The starting design is a nanobody (VHH) of 113 residues, paired with a bacterial thioredoxin domain, and the model finds no reliable way to seat it on this target. All structures and changes in binding described here come from computation, not experiment.

Target sequence: MLTLETPQQLAEALAQHPGLLLLIGGKDCGVCQVLKPKIASLLVTEFPAMTLAYIDCQASGEVLCGQIGVFSLPVVRVFFHGDSFGELTRVFSMADIKNLLERPYSLCFN

Starting nanobody: DVQLVESGGGLVQPGGSLRLSCAASESSRIPSLMAWYRQGPGEQRELVAVIIIGDLTVYADSVKGRFTISRDNAKNMVYLLMSNLRPEDTAVYYCNRYKGKPWGQGTQVTVSS

Residues are numbered sequentially along each chain, not by an antibody scheme. Every edit is in the nanobody, and each mutant is compared with the parent sequence, the best design up to that point.

## Mutant 1

With Y98R/K99N, computed binding goes down. The edits replace an aromatic ring in CDR3 with a positive charge and the neighbouring lysine with a short, neutral amide. Neither parent nor mutant docks convincingly, so contacts cannot explain the loss.

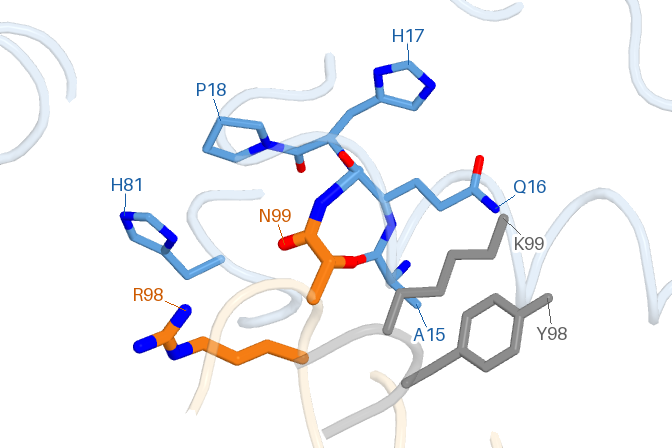
Y98R/K99N near target Ala15, Gln16 and His81, with the old binder laid onto the new pose, old side chains gray, new ones orange and target residues blue. Only one of the repeated predictions is pictured each time, with dashes for its possible hydrogen bonds; the description keeps to bonds found in a majority of the models.

## Mutant 2

The I52Y mutant is predicted to bind worse. A branched aliphatic residue in CDR2 becomes a larger phenol, but the placement stays uncertain and no particular clash can be blamed.

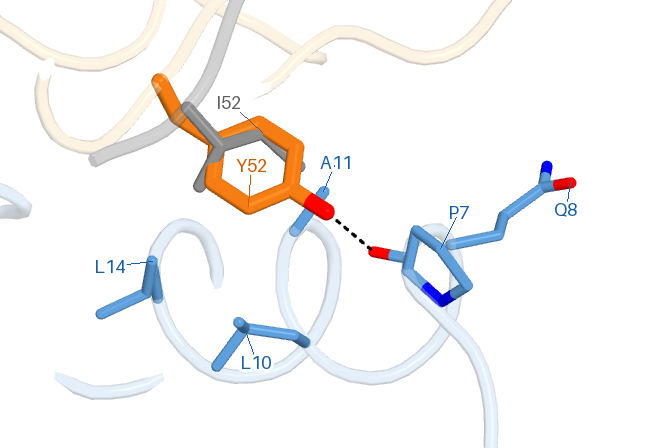
I52Y with target Pro7, Leu10, Ala11 and Leu14.

## Mutant 3

I52T/K99Y gives a poorer predicted binder. CDR2 loses hydrophobic surface while CDR3 trades a charge for a ring. With no dependable pose, the two effects cannot be separated, and the starting design remains the parent sequence.

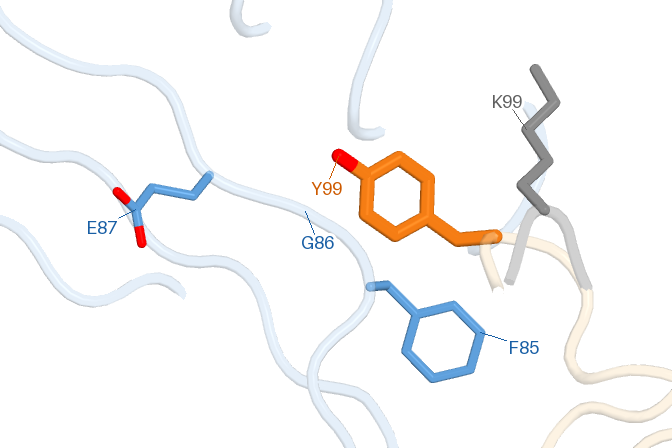
K99Y near target Phe85, Gly86 and Glu87, with the old binder laid onto the new pose.

## Mutant 4

V58I raises computed binding. The nanobody now takes up a defined position, with Ile58 of CDR2 resting against Pro7 and Gln8 in a target helix. Isoleucine keeps valine's branching and adds one carbon, which may improve the fit against the nonpolar proline ring. This mutant becomes the parent sequence.

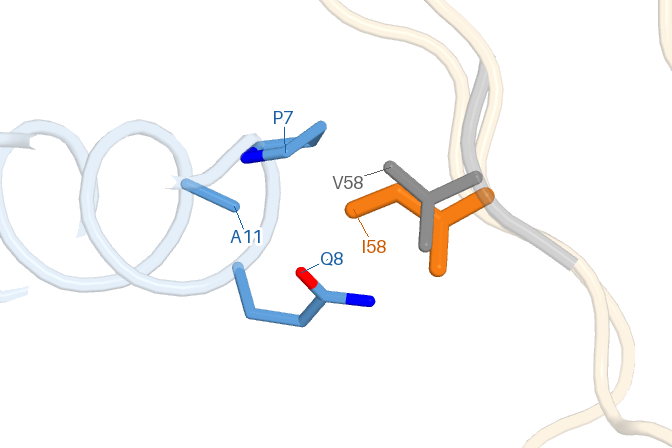
V58I with target Pro7, Gln8 and Ala11.

## Mutant 5

L33T/R97Y is far less likely to bind, by the model. In the parent, Leu33 of CDR1 covers target Ala11, Leu14 and Ala15, while Arg97 of CDR3 forms a hydrogen bond to the backbone of target His81. The mutant has no reliable pose. A small, polar threonine may suit that hydrophobic patch poorly, but the loss of arginine could matter too.

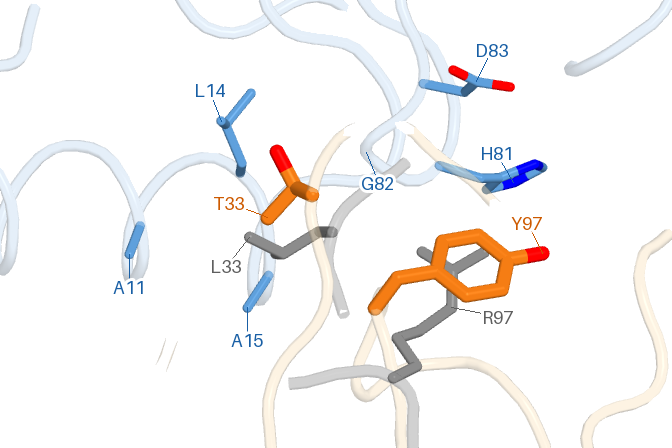
L33T/R97Y with target Ala11, Leu14, Ala15 and His81.

## Mutant 6

Computed binding falls sharply with L56W/I58L. The parent's Leu56 lies against target Pro7 and Gln67, and its Ile58 against Pro7 and Gln8, so both edits alter the CDR2 surface around one proline. The docking becomes uncertain. Tryptophan's bulk or leucine's different branching could be responsible, since hydrophobicity alone does not ensure a fit.

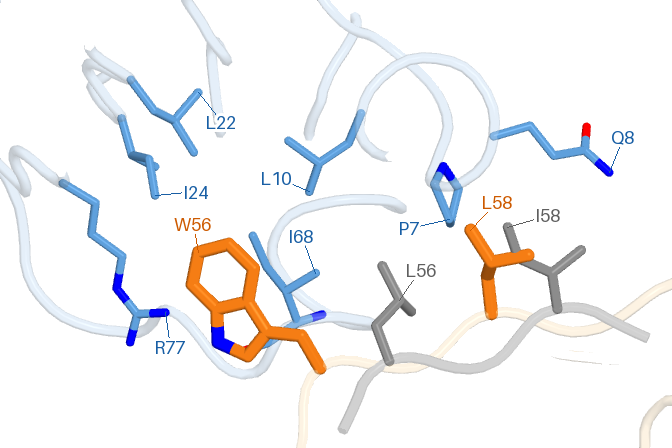
L56W/I58L with target Pro7, Gln8, Leu10 and Ile68.

## Mutant 7

After P31T, the nanobody is predicted to bind worse. Either residue at this CDR1 position only grazes target Asp83. The neighbouring Ser32, however, loses a hydrogen bond and its packing with Asp83, and gains a bond to the backbone of target Gly82. Proline restricts backbone movement, so its contribution may lie in shaping the loop.

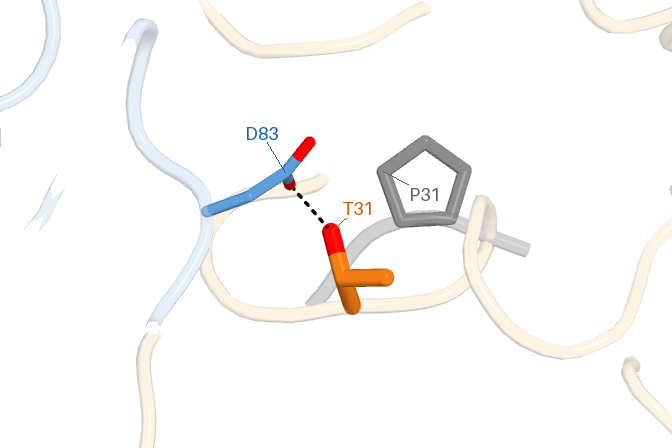
P31T beside target Asp83, with the old binder laid onto the new pose.

## Mutant 8

S32K/L56N makes a much poorer predicted binder. Before the edits, Ser32 bonds to target Asp83 through both backbone and side chain, and Leu56 covers target Pro7 and Gln67. Afterwards no pose is dependable. Lysine complements aspartate in charge but may be too long here, and asparagine offers proline little nonpolar surface; either could explain the loss.

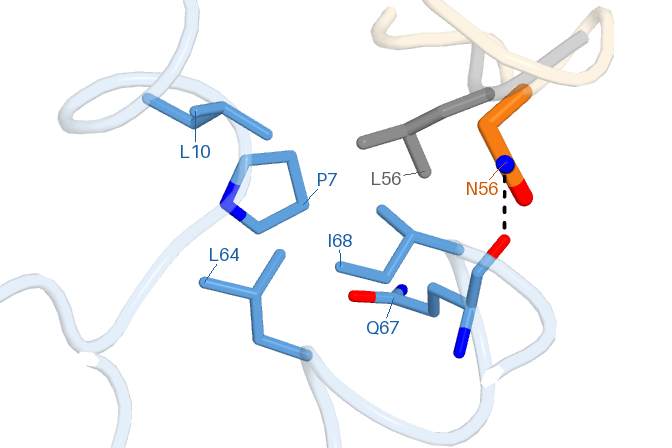
L56N with target Pro7, Leu64, Gln67 and Ile68.

## Mutant 9

With L56H/Y98L, computed binding drops steeply. The edits remove Leu56 from target Pro7 and Gln67 and take the Tyr98 ring away from target Ala11, Glu12 and Ala15. The model can no longer place the nanobody with confidence. Because two loops change together, neither edit can be singled out.

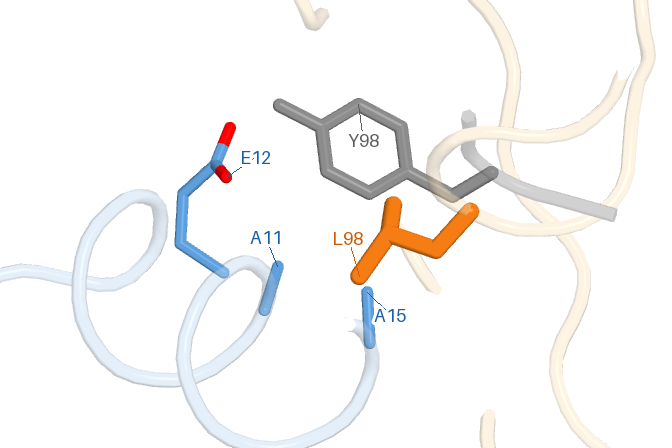
Y98L with target Ala11, Glu12 and Ala15.

## Mutant 10

L33V/G54R is predicted to bind better. The smaller Val33 keeps target Ala11 and Leu14 but releases Ala15. Arg54 brushes target Ile68 and Gly69, where glycine made no lasting contact. Meanwhile the binder's Ser32 leaves target Asp83 to pack against Phe79 and hydrogen-bond with the Gly82 backbone. The gain may reflect this reseating of CDR1, the longer reach of CDR2, or both. Both edits enter the parent sequence.

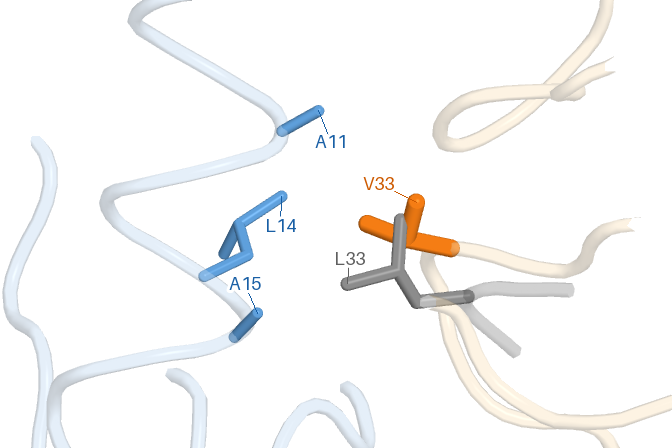
L33V with target Ala11, Leu14 and Ala15.

## Mutant 11

The model makes R29Y/R97F less likely to bind. In CDR1, Tyr29 lies against target Asp83, whereas arginine only skimmed Asp83 and Ser84. In CDR3, Phe97 cannot replace arginine's hydrogen bond to the target His81 backbone and finds no stable partner. The binder's Tyr98 also loses its bond to target Glu12. The new packing seems insufficient to offset these polar losses.

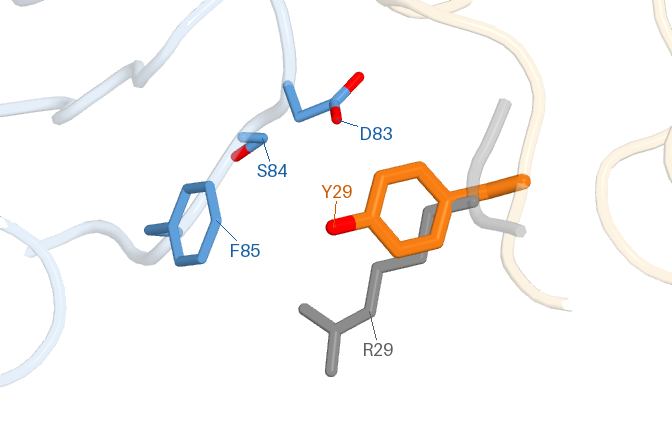
R29Y with target Asp83, Ser84 and Phe85.

## Mutant 12

V33L/I58V lowers computed binding. Leu33 regains target Ala15, and Val58 touches target Pro7 and Gln8, where the parent's isoleucine touches only Pro7. The binder's Ser32 returns from target Phe79 and Gly82 to Asp83. Touching more residues therefore need not help. This mutant differs from the starting design only by Arg54 yet has a defined pose, suggesting that the arginine helps to settle it.

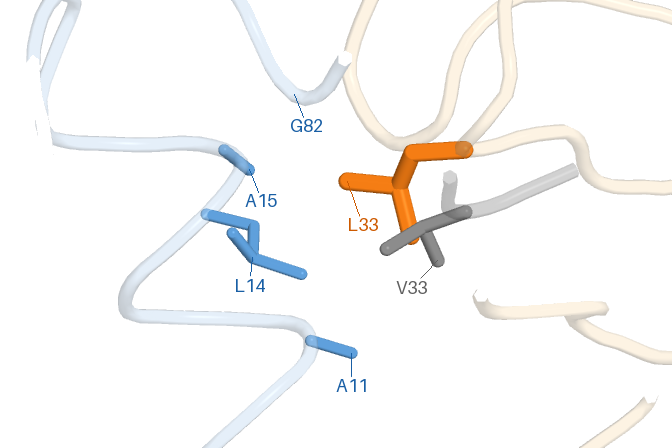
V33L with target Ala11, Leu14, Ala15 and Gly82.

## Mutant 13

I52L is predicted to bind far worse. The parent's Ile52 sits against Pro7, Leu10 and Ala11 on the target helix, and with leucine the pose becomes unreliable. The two side chains are isomers, so the cost in this background probably comes from shape, as the branch point moves one carbon outward.

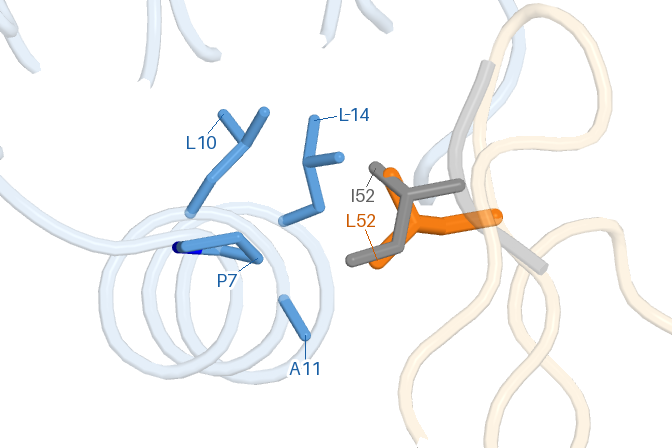
I52L with target Pro7, Leu10, Ala11 and Leu14.

## Mutant 14

Y98L on its own sends computed binding down sharply. Tyr98 lies over target Ala11 and Ala15 and hydrogen-bonds to Glu12, whereas the leucine mutant docks without confidence. Leucine has neither the flat ring nor the hydroxyl, and one or both appear important. This edit may also account for much of the loss in mutant 9.

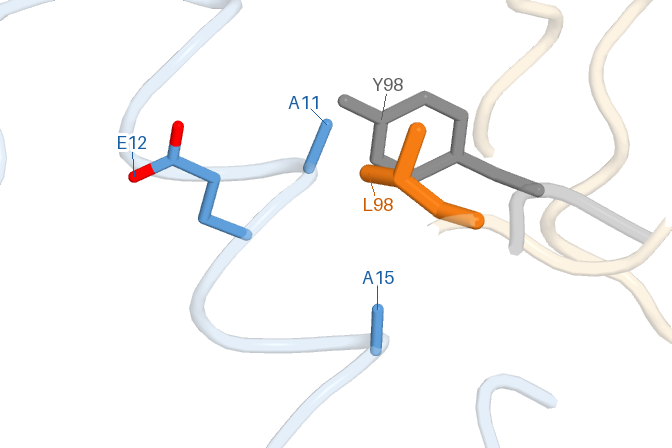
Y98L with target Ala11, Glu12 and Ala15.

## Mutant 15

I53M/R54T leaves computed binding essentially unchanged. Met53 packs against target Phe79, in place of isoleucine's glancing contacts with Leu10, Leu14, Arg77 and Phe79. Thr54 gives up arginine's light touch on target Ile68 and Gly69. These CDR2 positions may be tolerant, or a gain and a loss may cancel. The parent sequence is retained.

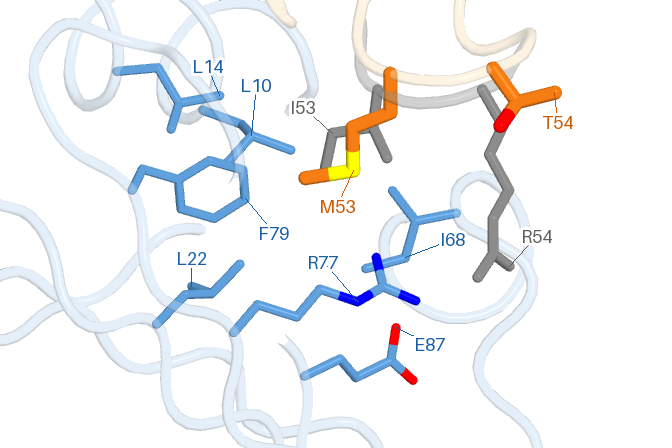
I53M/R54T with target Leu14, Ile68, Arg77 and Phe79.

## Mutant 16

R29S is about as likely to bind as its parent, by the model. Arg29 only brushes target Asp83 and Ser84, and the short serine makes no consistent contact. The arginine apparently contributes little in this pose. The edit is not carried forward.

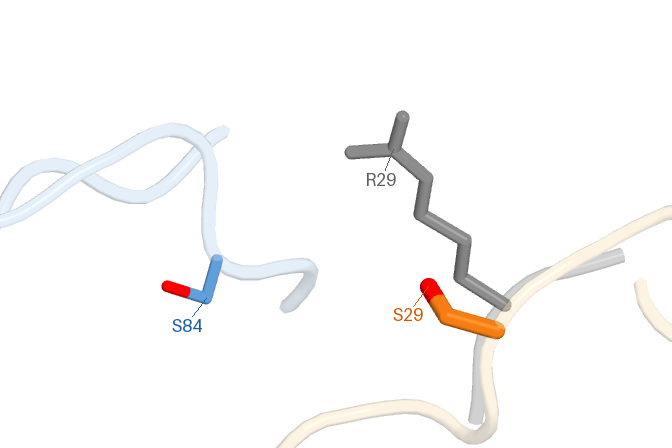
R29S near target Ser84.

## Mutant 17

I52L/R97F yields a much better predicted binder. Leu52 keeps target Pro7 and Ala11 but lets go of Leu10. Phe97 exchanges arginine's bond to the target His81 backbone for packing across Ala11, Leu14, Ala15 and Gly82. Elsewhere, the binder's Ile53 settles against target Ile68 and Arg77, while Ser32 moves from Phe79 and Gly82 to a backbone hydrogen bond with Asp83.

Comparison with mutant 13 shows that Phe97 turns the Leu52 design from a large predicted loss into a large gain. Yet in mutant 11, alongside Ile52 and Tyr29, the same ring made no stable contact. The edits probably cooperate, with leucine allowing a seating in which the ring reaches the hydrophobic helix face. Both join the parent sequence.

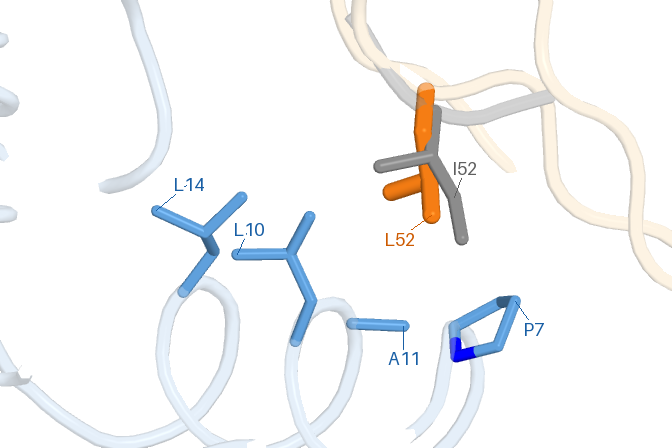
I52L with target Pro7, Leu10, Ala11 and Leu14.

## Mutant 18

With R29Y, computed binding goes down by a wide margin. In this parent, Arg29 forms a salt bridge with target Asp83. Tyr29 still packs against the aspartate and hydrogen-bonds to it, but cannot pair with its charge. The arginine, dispensable in mutant 16, seems to matter once the pose allows that pairing.

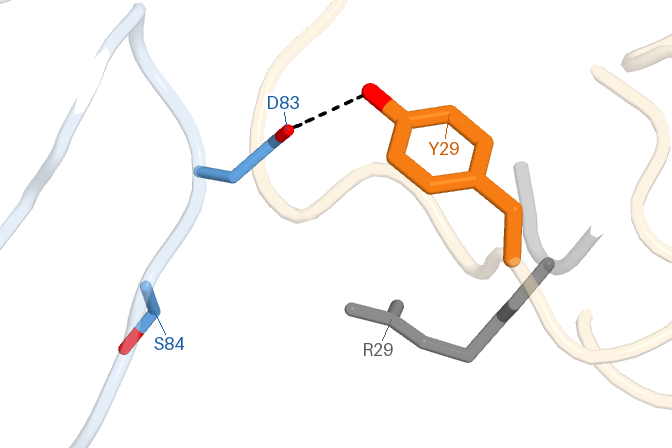
R29Y with target Asp83 and Ser84.

## What the target asks of a binder

The best design is mutant 17, which carries L33V/I52L/G54R/V58I/R97F. It is predicted to bind far better than the starting design, although its modelled interface is only moderately certain.

Final nanobody: DVQLVESGGGLVQPGGSLRLSCAASESSRIPSVMAWYRQGPGEQRELVAVILIRDLTIYADSVKGRFTISRDNAKNMVYLLMSNLRPEDTAVYYCNFYKGKPWGQGTQVTVSS

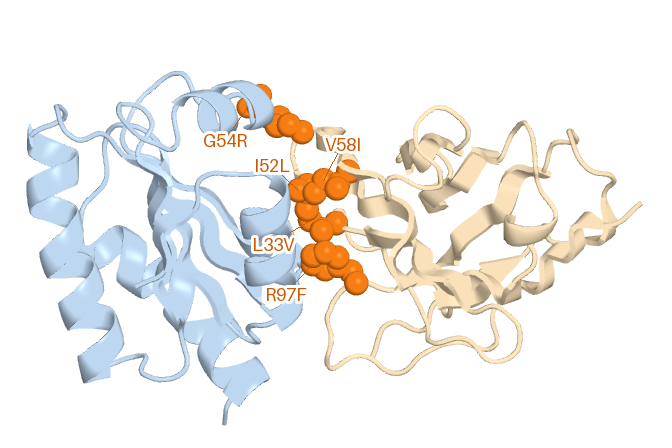
The final complex, with the target pale blue, the binder pale orange and side chains that differ from the start shown as orange spheres.

The predictions favor closely fitted nonpolar cover for the target helix running from Pro7 to Gln16. Aliphatic Leu52, Leu56 and Ile58 of the binder surround target Pro7, and aromatic Phe97 spans target Ala11, Leu14 and Ala15. Beside it, the binder's Tyr98 meets target Ala15, Pro18 and His81, while Lys99 makes a backbone hydrogen bond to Ala15.

At target Asp83, the model prefers a positive partner, the binder's Arg29, supported by Pro31 and the backbone of Ser32. Binder positions 53 and 54 appear less demanding, though they were varied only before the pose last shifted. Hydrophobic Ile53 rests on target Ile68, Arg77 and Phe79, while Arg54 touches Ile68 but brings a like charge close to Arg77.

The predictions argue against leucine at binder position 98, threonine at 31 and tyrosine at 29. Polar or bulky replacements for Leu56 also fare poorly, though each came with a second edit. Above all, they favor judging residues together, since Leu52 is predicted to be costly with Arg97 and belongs to the best design with Phe97.